# Designing a nanobody against a non-heme iron oxygenase ferredoxin

The target is the ferredoxin subunit of a non-heme iron oxygenase from Alphaproteobacteria.

Target sequence: MPWIKTIPTSELGEEGLASAQAGNVWVALYRVDEEYYATSVVCTHGQASLADGYLEGHNIECPLHQGTFDVRTGKPTGAPCTVPVRTFRVRVEDDVILVEVGQGEV

Starting nanobody, numbered sequentially along the chain: QVQLQESGGGLVQAGGSLRLSCAASGYTGIPLAMGWYRQAPGKEREFVAAIFLAGFTIYADSVKGRFTISRDNAKNTVYLQMNSLKPEDTAVYYCAAQLDIYDDALYWGQGTQVTVSS

Predicted starting complex, target first:
């Protein structure tokens, strides 16, 4: 599985939240306690950007209808969200966030 | 099967503007996302911009502030307004679509040539 460079860790800002493009896949990136996570950028309920939401602990709140997901697993943690969001493996090299995607997604 | 048709490419002087269009047909819904990639000769295809059904947008850093993506859902059409064009923007521009949230596959158009002369 290829590792794709996205953005520097500094671009997540104080809120620890940003969107990025990893090959052909659009992701939301999260920083929690100096650990990094990635999900698909699109909320599975309202199709809003999770990168425009609110990150509290490991829960990302969708900005449209306030449903929540665990960024570690993609599992919904609060109504109205019921369908998991896709997650991606993440690592950091030289302060740049890398996301593991499928070969067809490069 | 969905088909994407680009238009609006051509030759323009540096500093000029072009507007690309891409119409989706053969799909009864509204695509979750539509966007643009580009490929210059001898280079890998790179992301340019995308717009999602809920209205949010993503831009590559190299085009932020110069390019604006928009969509007309009634026509299943995406537009790329390209301003302040540079020779480095010369490429074949490909329309891309993601149809729904359960399938990450992108569908691609045939491409339209944009050439920016110095």
């Amino acid at each position: 599985m290829p590792w794709i460079k996205t953005i520097p860790t500094s671009e997540l800002g104080e809120e620890g939240l940003a969107s990025a493009q990893a090959g052909n896949v659009w992701v939301a990136l999260y920083r929690v306690d100096e650990e990094y996570y990635a999900t698909s950028v699109v909320c599975t309920h309202g199709q809003a950007s999770l990168a425009d939401g609110y990150l509290e602990g490991h829960n990302i709140e969708c900005p449209l209808h306030q449903g929540t997901f665990d960024v570690r697993t993609g599992k919904p943690t609060g109504a109205p969200c019921t369908v998991p969001v896709r997650t991606f493996r993440v690592r950091v090299e030289d302060d740049v966030i890398l996301v593991e995607v499928g070969q067809g997604e490069v | 099967q969905v088909q994407l048709q680009e238009s609006g490419g051509g030759l323009v002087q540096a500093g000029g503007s072009l507007r690309l269009s891409c119409a989706a047909s053969g799909y009864t819904g509204i695509p979750l996302a539509m966007g643009w990639y580009r490929q210059a000769p001898g280079k890998e295809r790179e992301f340019v911009a995308a717009i999602f059904l809920a209205g949010f947008t993503i831009y590559a850093d190299s085009v932020k502030g110069r390019f604006t993506i928009s969509r007309d859902n009634a026509k299943n059409t995406v537009y790329l307004q390209m301003n302040s064009l540079k020779p480095e923007d010369t490429a074949v521009y490909y329309c891309a679509a993601q149809l729904d949230i359960y399938d990450d596959a992108l569908y691609w158009g045939q491409g339209t040539q944009v050439t920016v002369s110095s």

All structures and effects on binding described here come from computation rather than measurement.

## Round 1: F52D

The change F52D, in the binder's CDR2 loop, reduces predicted binding. It trades a large aromatic ring for a short, negatively charged side chain, which may remove a useful hydrophobic surface. Neither version can be placed reliably on the target, so contacts cannot confirm this. The starting design remains the incumbent, the design on which the next change is made.

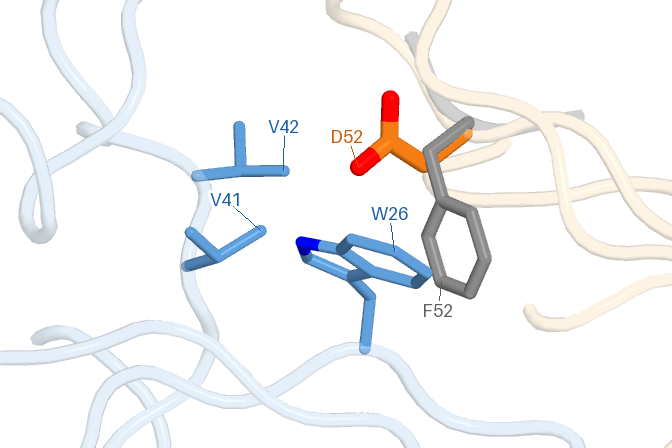
F52D near target Trp26, Val41 and Val42, with the old binder laid onto the new pose, the old side chain in gray, the new one in orange and target residues in blue. Dashes in these pictures mark polar contacts in a single prediction; the text follows the consensus of the predictions, so the two can differ.

## Round 2: A50G and D104N

Pairing A50G in CDR2 with D104N in CDR3 reduces predicted binding. Glycine removes a methyl group and loosens the backbone, while asparagine keeps roughly the shape of aspartate without its charge. With no dependable model of the complex and two changes at once, the loss cannot be assigned to either. Both are dropped.

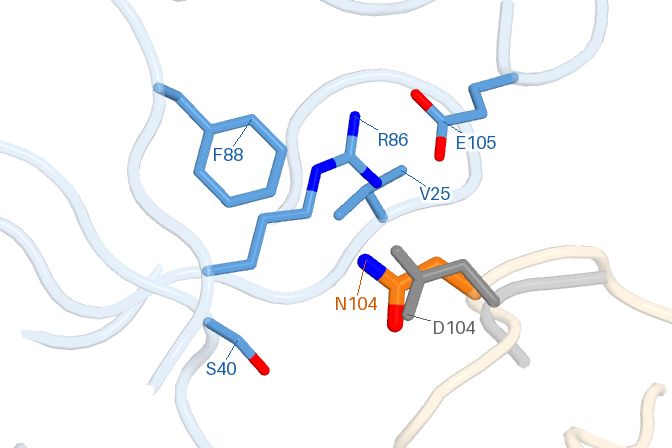
D104N with target Val25, Ser40, Arg86, Phe88 and Glu105.

## Round 3: F56Y

Predicted binding is reduced by F56Y in CDR2. Tyrosine keeps the ring and adds a hydroxyl, a group that is costly to bury without a hydrogen-bond partner. That is only a possible explanation, since the binder's placement is uncertain before and after. The binder keeps Phe56.

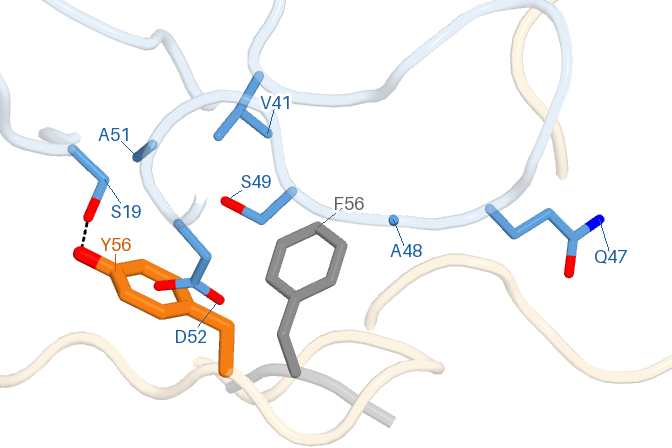
F56Y with nearby target residues, including Ser19, Val41, Ala48 and Ser49.

## Round 4: F52Y and I101S

With F52Y in CDR2 and I101S in CDR3, predicted binding is reduced. Both make the binder more polar, one by adding a hydroxyl to a ring and the other by replacing a branched hydrocarbon with a small alcohol. There are no trustworthy contacts to show which matters, and the starting design stays in place.

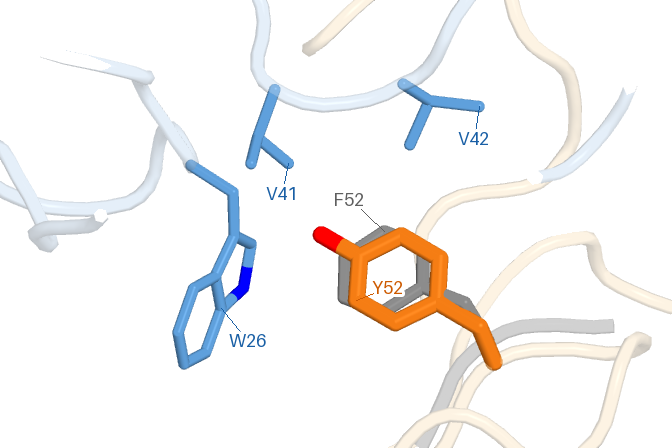
F52Y beside target Trp26, Val41 and Val42.

## Round 5: A50V

A50V, at the start of CDR2, improves predicted binding. The nanobody now takes up a defined position on the target, with its Val50 resting against target Trp26. Valine has two more methyl groups than alanine, and the broad indole ring of tryptophan is a good partner for such a nonpolar side chain.

A plausible reading is that valine fills space that alanine leaves open, helping the surrounding residues settle against the target. The design carrying Val50 becomes the incumbent.

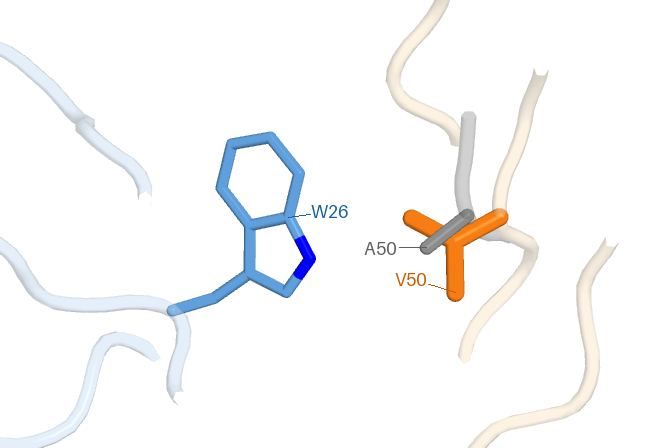
A50V next to target Trp26.

## Round 6: A54H

Predicted binding is sharply reduced when A54H is made in CDR2. In the incumbent, the small methyl group of Ala54 lies against target Gln47. With histidine there, the complex no longer has a reliable arrangement, which suggests that a larger, more polar ring is hard to accommodate at this spot. Ala54 stays.

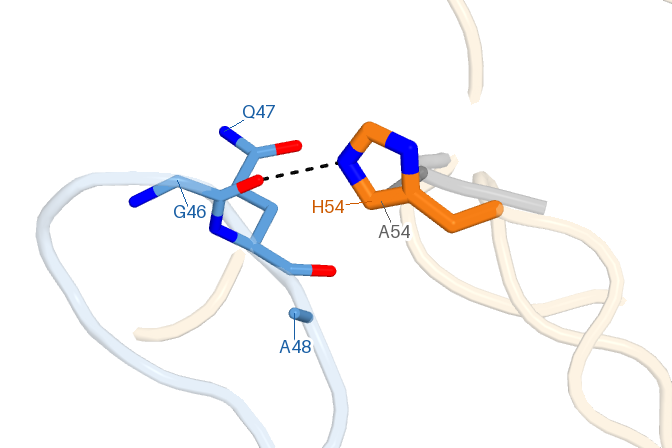
A54H alongside target Gly46, Gln47 and Ala48.

## Round 7: F52L

F52L greatly reduces predicted binding. The incumbent's Phe52 sits on a hydrophobic patch formed by target Trp26, Val41 and Val42, whereas the leucine variant cannot be positioned with confidence.

Leucine is also hydrophobic, so that property alone appears insufficient. The patch may need the reach and flat face of a phenyl ring, a reading that also fits the loss with aspartate in round 1. Phe52 is retained.

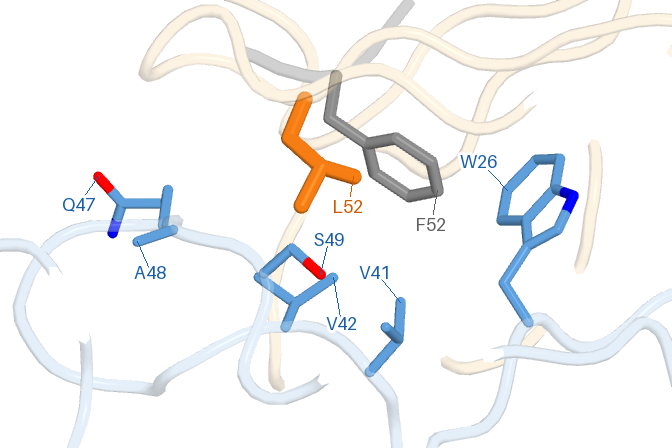
F52L among target Trp26, Val41, Val42, Gln47, Ala48 and Ser49.

## Round 8: I58K

The CDR2 change I58K leaves predicted binding much reduced. Binder Ile58 is another of the residues touching target Trp26, and replacing it with lysine leaves the binding mode unresolved. Bringing a charged, flexible side chain into this nonpolar cluster probably costs more than it returns. The incumbent stands.

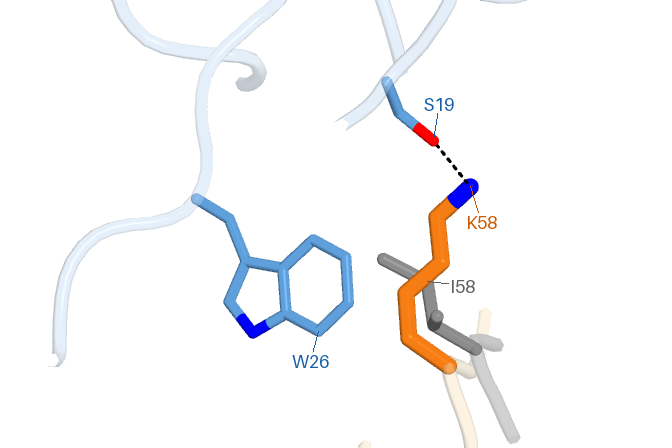
I58K near target Ser19 and Trp26.

## Round 9: I58L

At the same position, I58L improves predicted binding. Leucine contacts target Trp26 just as isoleucine does, and the visible differences lie elsewhere. Binder Tyr37, in the framework, gives up a hydrogen bond to target Gln21 and forms one to the backbone of target Gly23. Binder Phe47 comes to rest against Gln21. Less favorably, binder Asp104 now lies close to another negative charge, target Glu105.

Moving the side chain's branch point one carbon outward may let the binder seat itself better while preserving the nonpolar character that lysine disrupts. Leu58 joins Val50 in the incumbent.

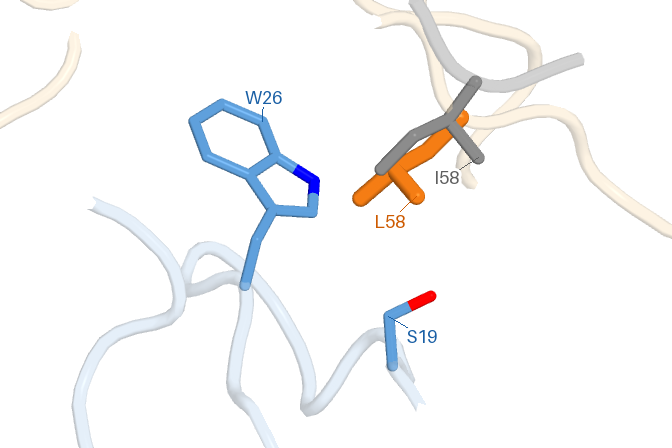
I58L near target Ser19 and Trp26.

## Round 10: L53I

Predicted binding is essentially unchanged by L53I in CDR2. Binder Leu53 only grazes target Gln47, and isoleucine makes fuller contact with it. The closer fit brings no clear benefit, perhaps because a polar glutamine offers little reward for extra hydrocarbon contact. The incumbent keeps Leu53.

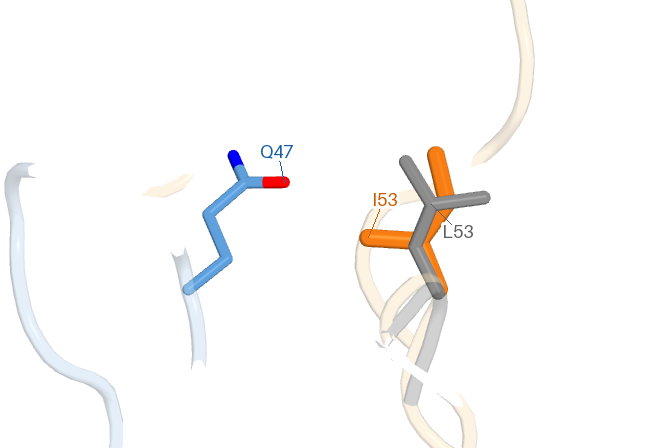
L53I beside target Gln47.

## Round 11: D104P

D104P, in CDR3, reduces predicted binding. Binder Asp104 has mixed surroundings: it forms a salt bridge with target Arg86 but also sits near the negatively charged target Glu105. Proline removes both the attraction and the repulsion, and makes only glancing contact with those residues.

It seems to give up the salt bridge without supplying much in return, and its rigid backbone may also constrain the loop. The change is discarded.

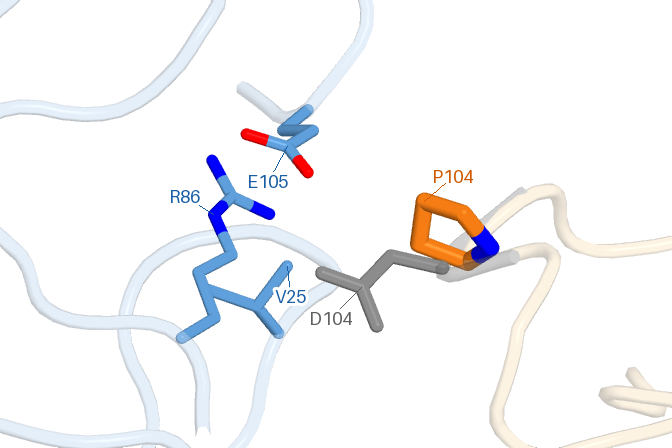
D104P with target Val25, Arg86 and Glu105.

## Round 12: F56K and D104E

Together, F56K and D104E reduce predicted binding by a wide margin. The incumbent's Phe56 lies against target Val41, Ala48 and Ser49, and lysine replaces that ring with a flexible, charged chain. Glutamate at binder position 104 keeps the negative charge but extends it, which could alter its spacing from target Arg86 and Glu105.

The variant has no dependable placement, and either change or both could be responsible. Neither is carried forward.

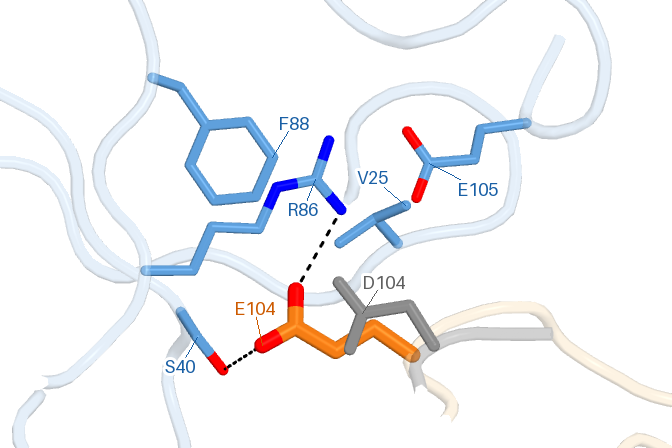
D104E with target Val25, Ser40, Arg86, Phe88 and Glu105.

## Round 13: L32F

In CDR1, L32F strongly reduces predicted binding. Binder Leu32 touches target Gln47 in the incumbent, but with phenylalanine the model no longer settles on a convincing complex. The larger, stiffer ring may simply not fit where leucine does. Leu32 remains.

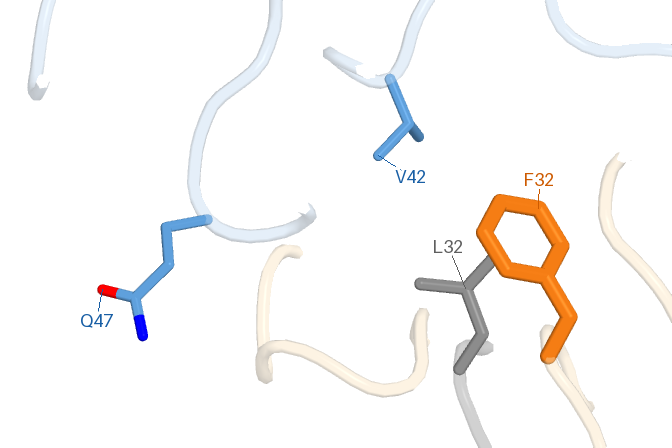
L32F near target Val42 and Gln47.

## Round 14: I101V

The CDR3 change I101V leaves predicted binding about the same. Valine is one carbon smaller than isoleucine and maintains the contacts with target Val42 and Thr44. Elsewhere, binder Leu32 gains contact with target Val42, and binder Tyr102 sits more fully against target Val83.

These adjustments produce no net advantage, so either branched side chain appears adequate here. The incumbent continues with Ile101.

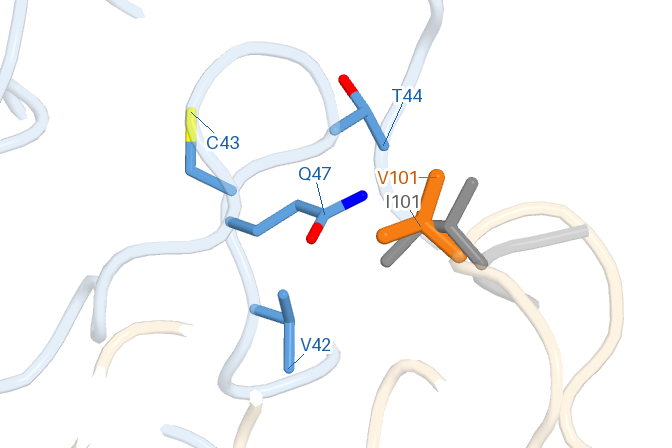
I101V with target Val42, Cys43, Thr44 and Gln47.

## Round 15: V50I

Predicted binding is greatly reduced by V50I. Binder Val50 rests on target Trp26, and adding a single carbon is enough to make the binder's position uncertain.

Taken with round 5, this points to a narrow size preference: alanine seems too small to fill the space and isoleucine too large to fit it. Val50 is kept.

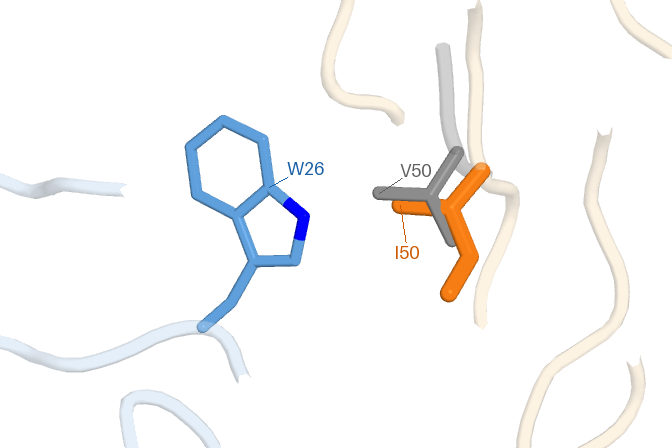
V50I next to target Trp26.

## Round 16: Y102F and D104F

Making Y102F and D104F together in CDR3 greatly improves predicted binding. Binder Tyr102 only brushes target Val83, while Phe102, lacking the hydroxyl, lies snugly against it. At binder position 104, the salt bridge to target Arg86 disappears, along with the repulsion from target Glu105. The new Phe104 instead contacts target Val25, Ser40 and Arg86.

Arginine has a hydrocarbon stem and a flat, charged tip, both of which can suit an aromatic neighbor. Phenylalanine may therefore replace the salt bridge with substantial packing, as proline does not. Neither change is tested alone, so the gain belongs to the pair, and both enter the incumbent.

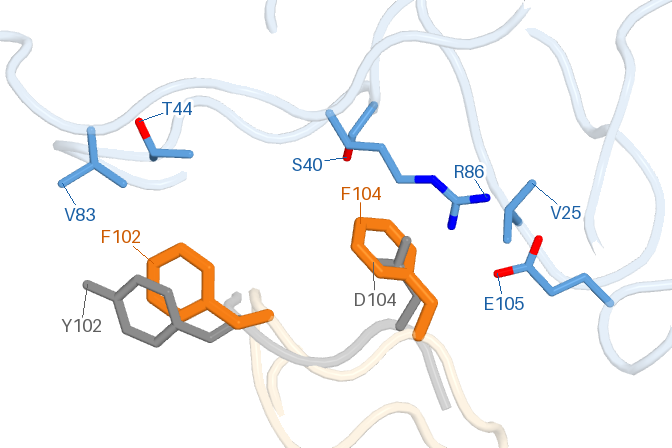
Y102F and D104F with target Val25, Ser40, Thr44, Val83, Arg86 and Glu105.

## Round 17: Q98W and I101L

Q98W and I101L, both in CDR3, leave predicted binding heavily reduced. In the incumbent, Gln98 makes marginal contact with target Trp26, and Ile101 sits against target Val42 and Thr44. The variant yields no reliable complex.

Tryptophan might crowd the well-occupied space around target Trp26, or leucine might fit less well than isoleucine and valine, which both branch next to the backbone. These possibilities cannot be separated, and both changes are set aside.

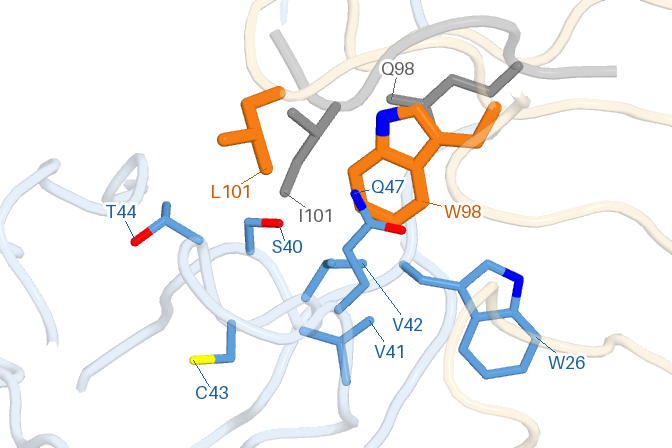
Q98W and I101L with target residues including Trp26, Val41, Val42 and Thr44.

## Round 18: F52S and F104Y

Predicted binding is sharply reduced with F52S and F104Y. Serine removes the binder ring that covers target Trp26, Val41 and Val42. Tyrosine adds a hydroxyl to the ring that meets target Val25, Ser40 and Arg86. The resulting binder cannot be placed with any assurance.

Earlier losses at position 52 make serine a reasonable suspect, but the effect of Tyr104 alone is unknown. The incumbent keeps both phenylalanines.

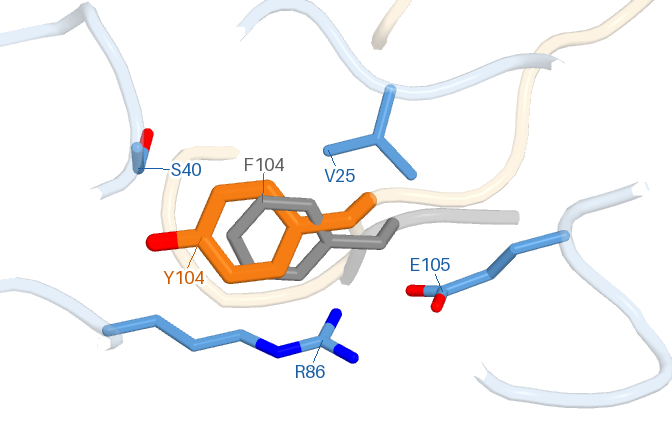
F104Y with target Val25, Ser40, Arg86 and Glu105.

## The final design: A50V, I58L, Y102F and D104F

The best design overall is the one from round 16, carrying A50V, I58L, Y102F and D104F. Its predicted binding is greatly improved over the start, although confidence in the modelled interface is only moderate.

Final sequence: QVQLQESGGGLVQAGGSLRLSCAASGYTGIPLAMGWYRQAPGKEREFVAVIFLAGFTLYADSVKGRFTISRDNAKNTVYLQMNSLKPEDTAVYYCAAQLDIFDFALYWGQGTQVTVSS

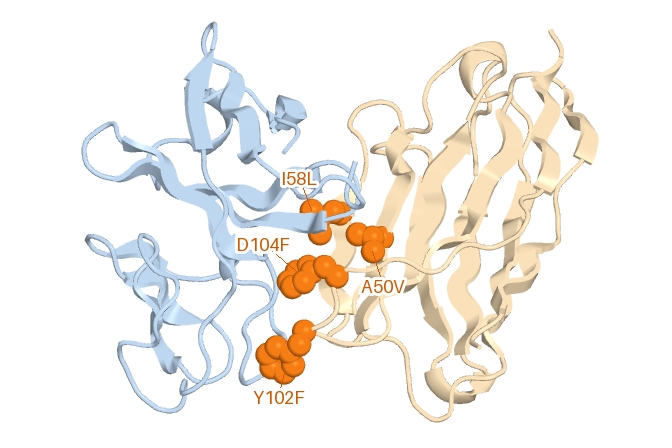
The whole final complex, with the target in pale blue, the binder in pale orange and the side chains that differ from the start as orange spheres.

## What this target wants from a binder

The predictions favor closely fitted hydrophobic side chains around target Trp26. Binder Tyr37, Phe47, Val50, Phe52 and Leu106 all touch it, so the framework contributes alongside CDR2 and CDR3. Valine is the preferred size at position 50, and phenylalanine the preferred side chain at 52. Position 58 does best with leucine, which contacts target Ala20 in the final model. Binder Tyr37 and Arg45 add hydrogen bonds to the target backbone at Gly23 and Val106, respectively.

Beyond that center, the models favor binder Phe56 against target Val41, Ala48 and Ser49, and isoleucine or valine at 101 against target Val42 and Thr44. They also favor the pair of phenylalanines at 102 and 104, the first on target Val83 and the second across target Val25, Ser40 and Arg86, even at the cost of a salt bridge.

The predictions argue against lysine at binder position 58, tyrosine at 56, proline at 104 and removal of the ring at 52. They also disfavor the bulkier replacements tried at 32, 50 and 54. Overall, they favor nonpolar side chains matched in size and shape to each site, where even one extra carbon can be too much.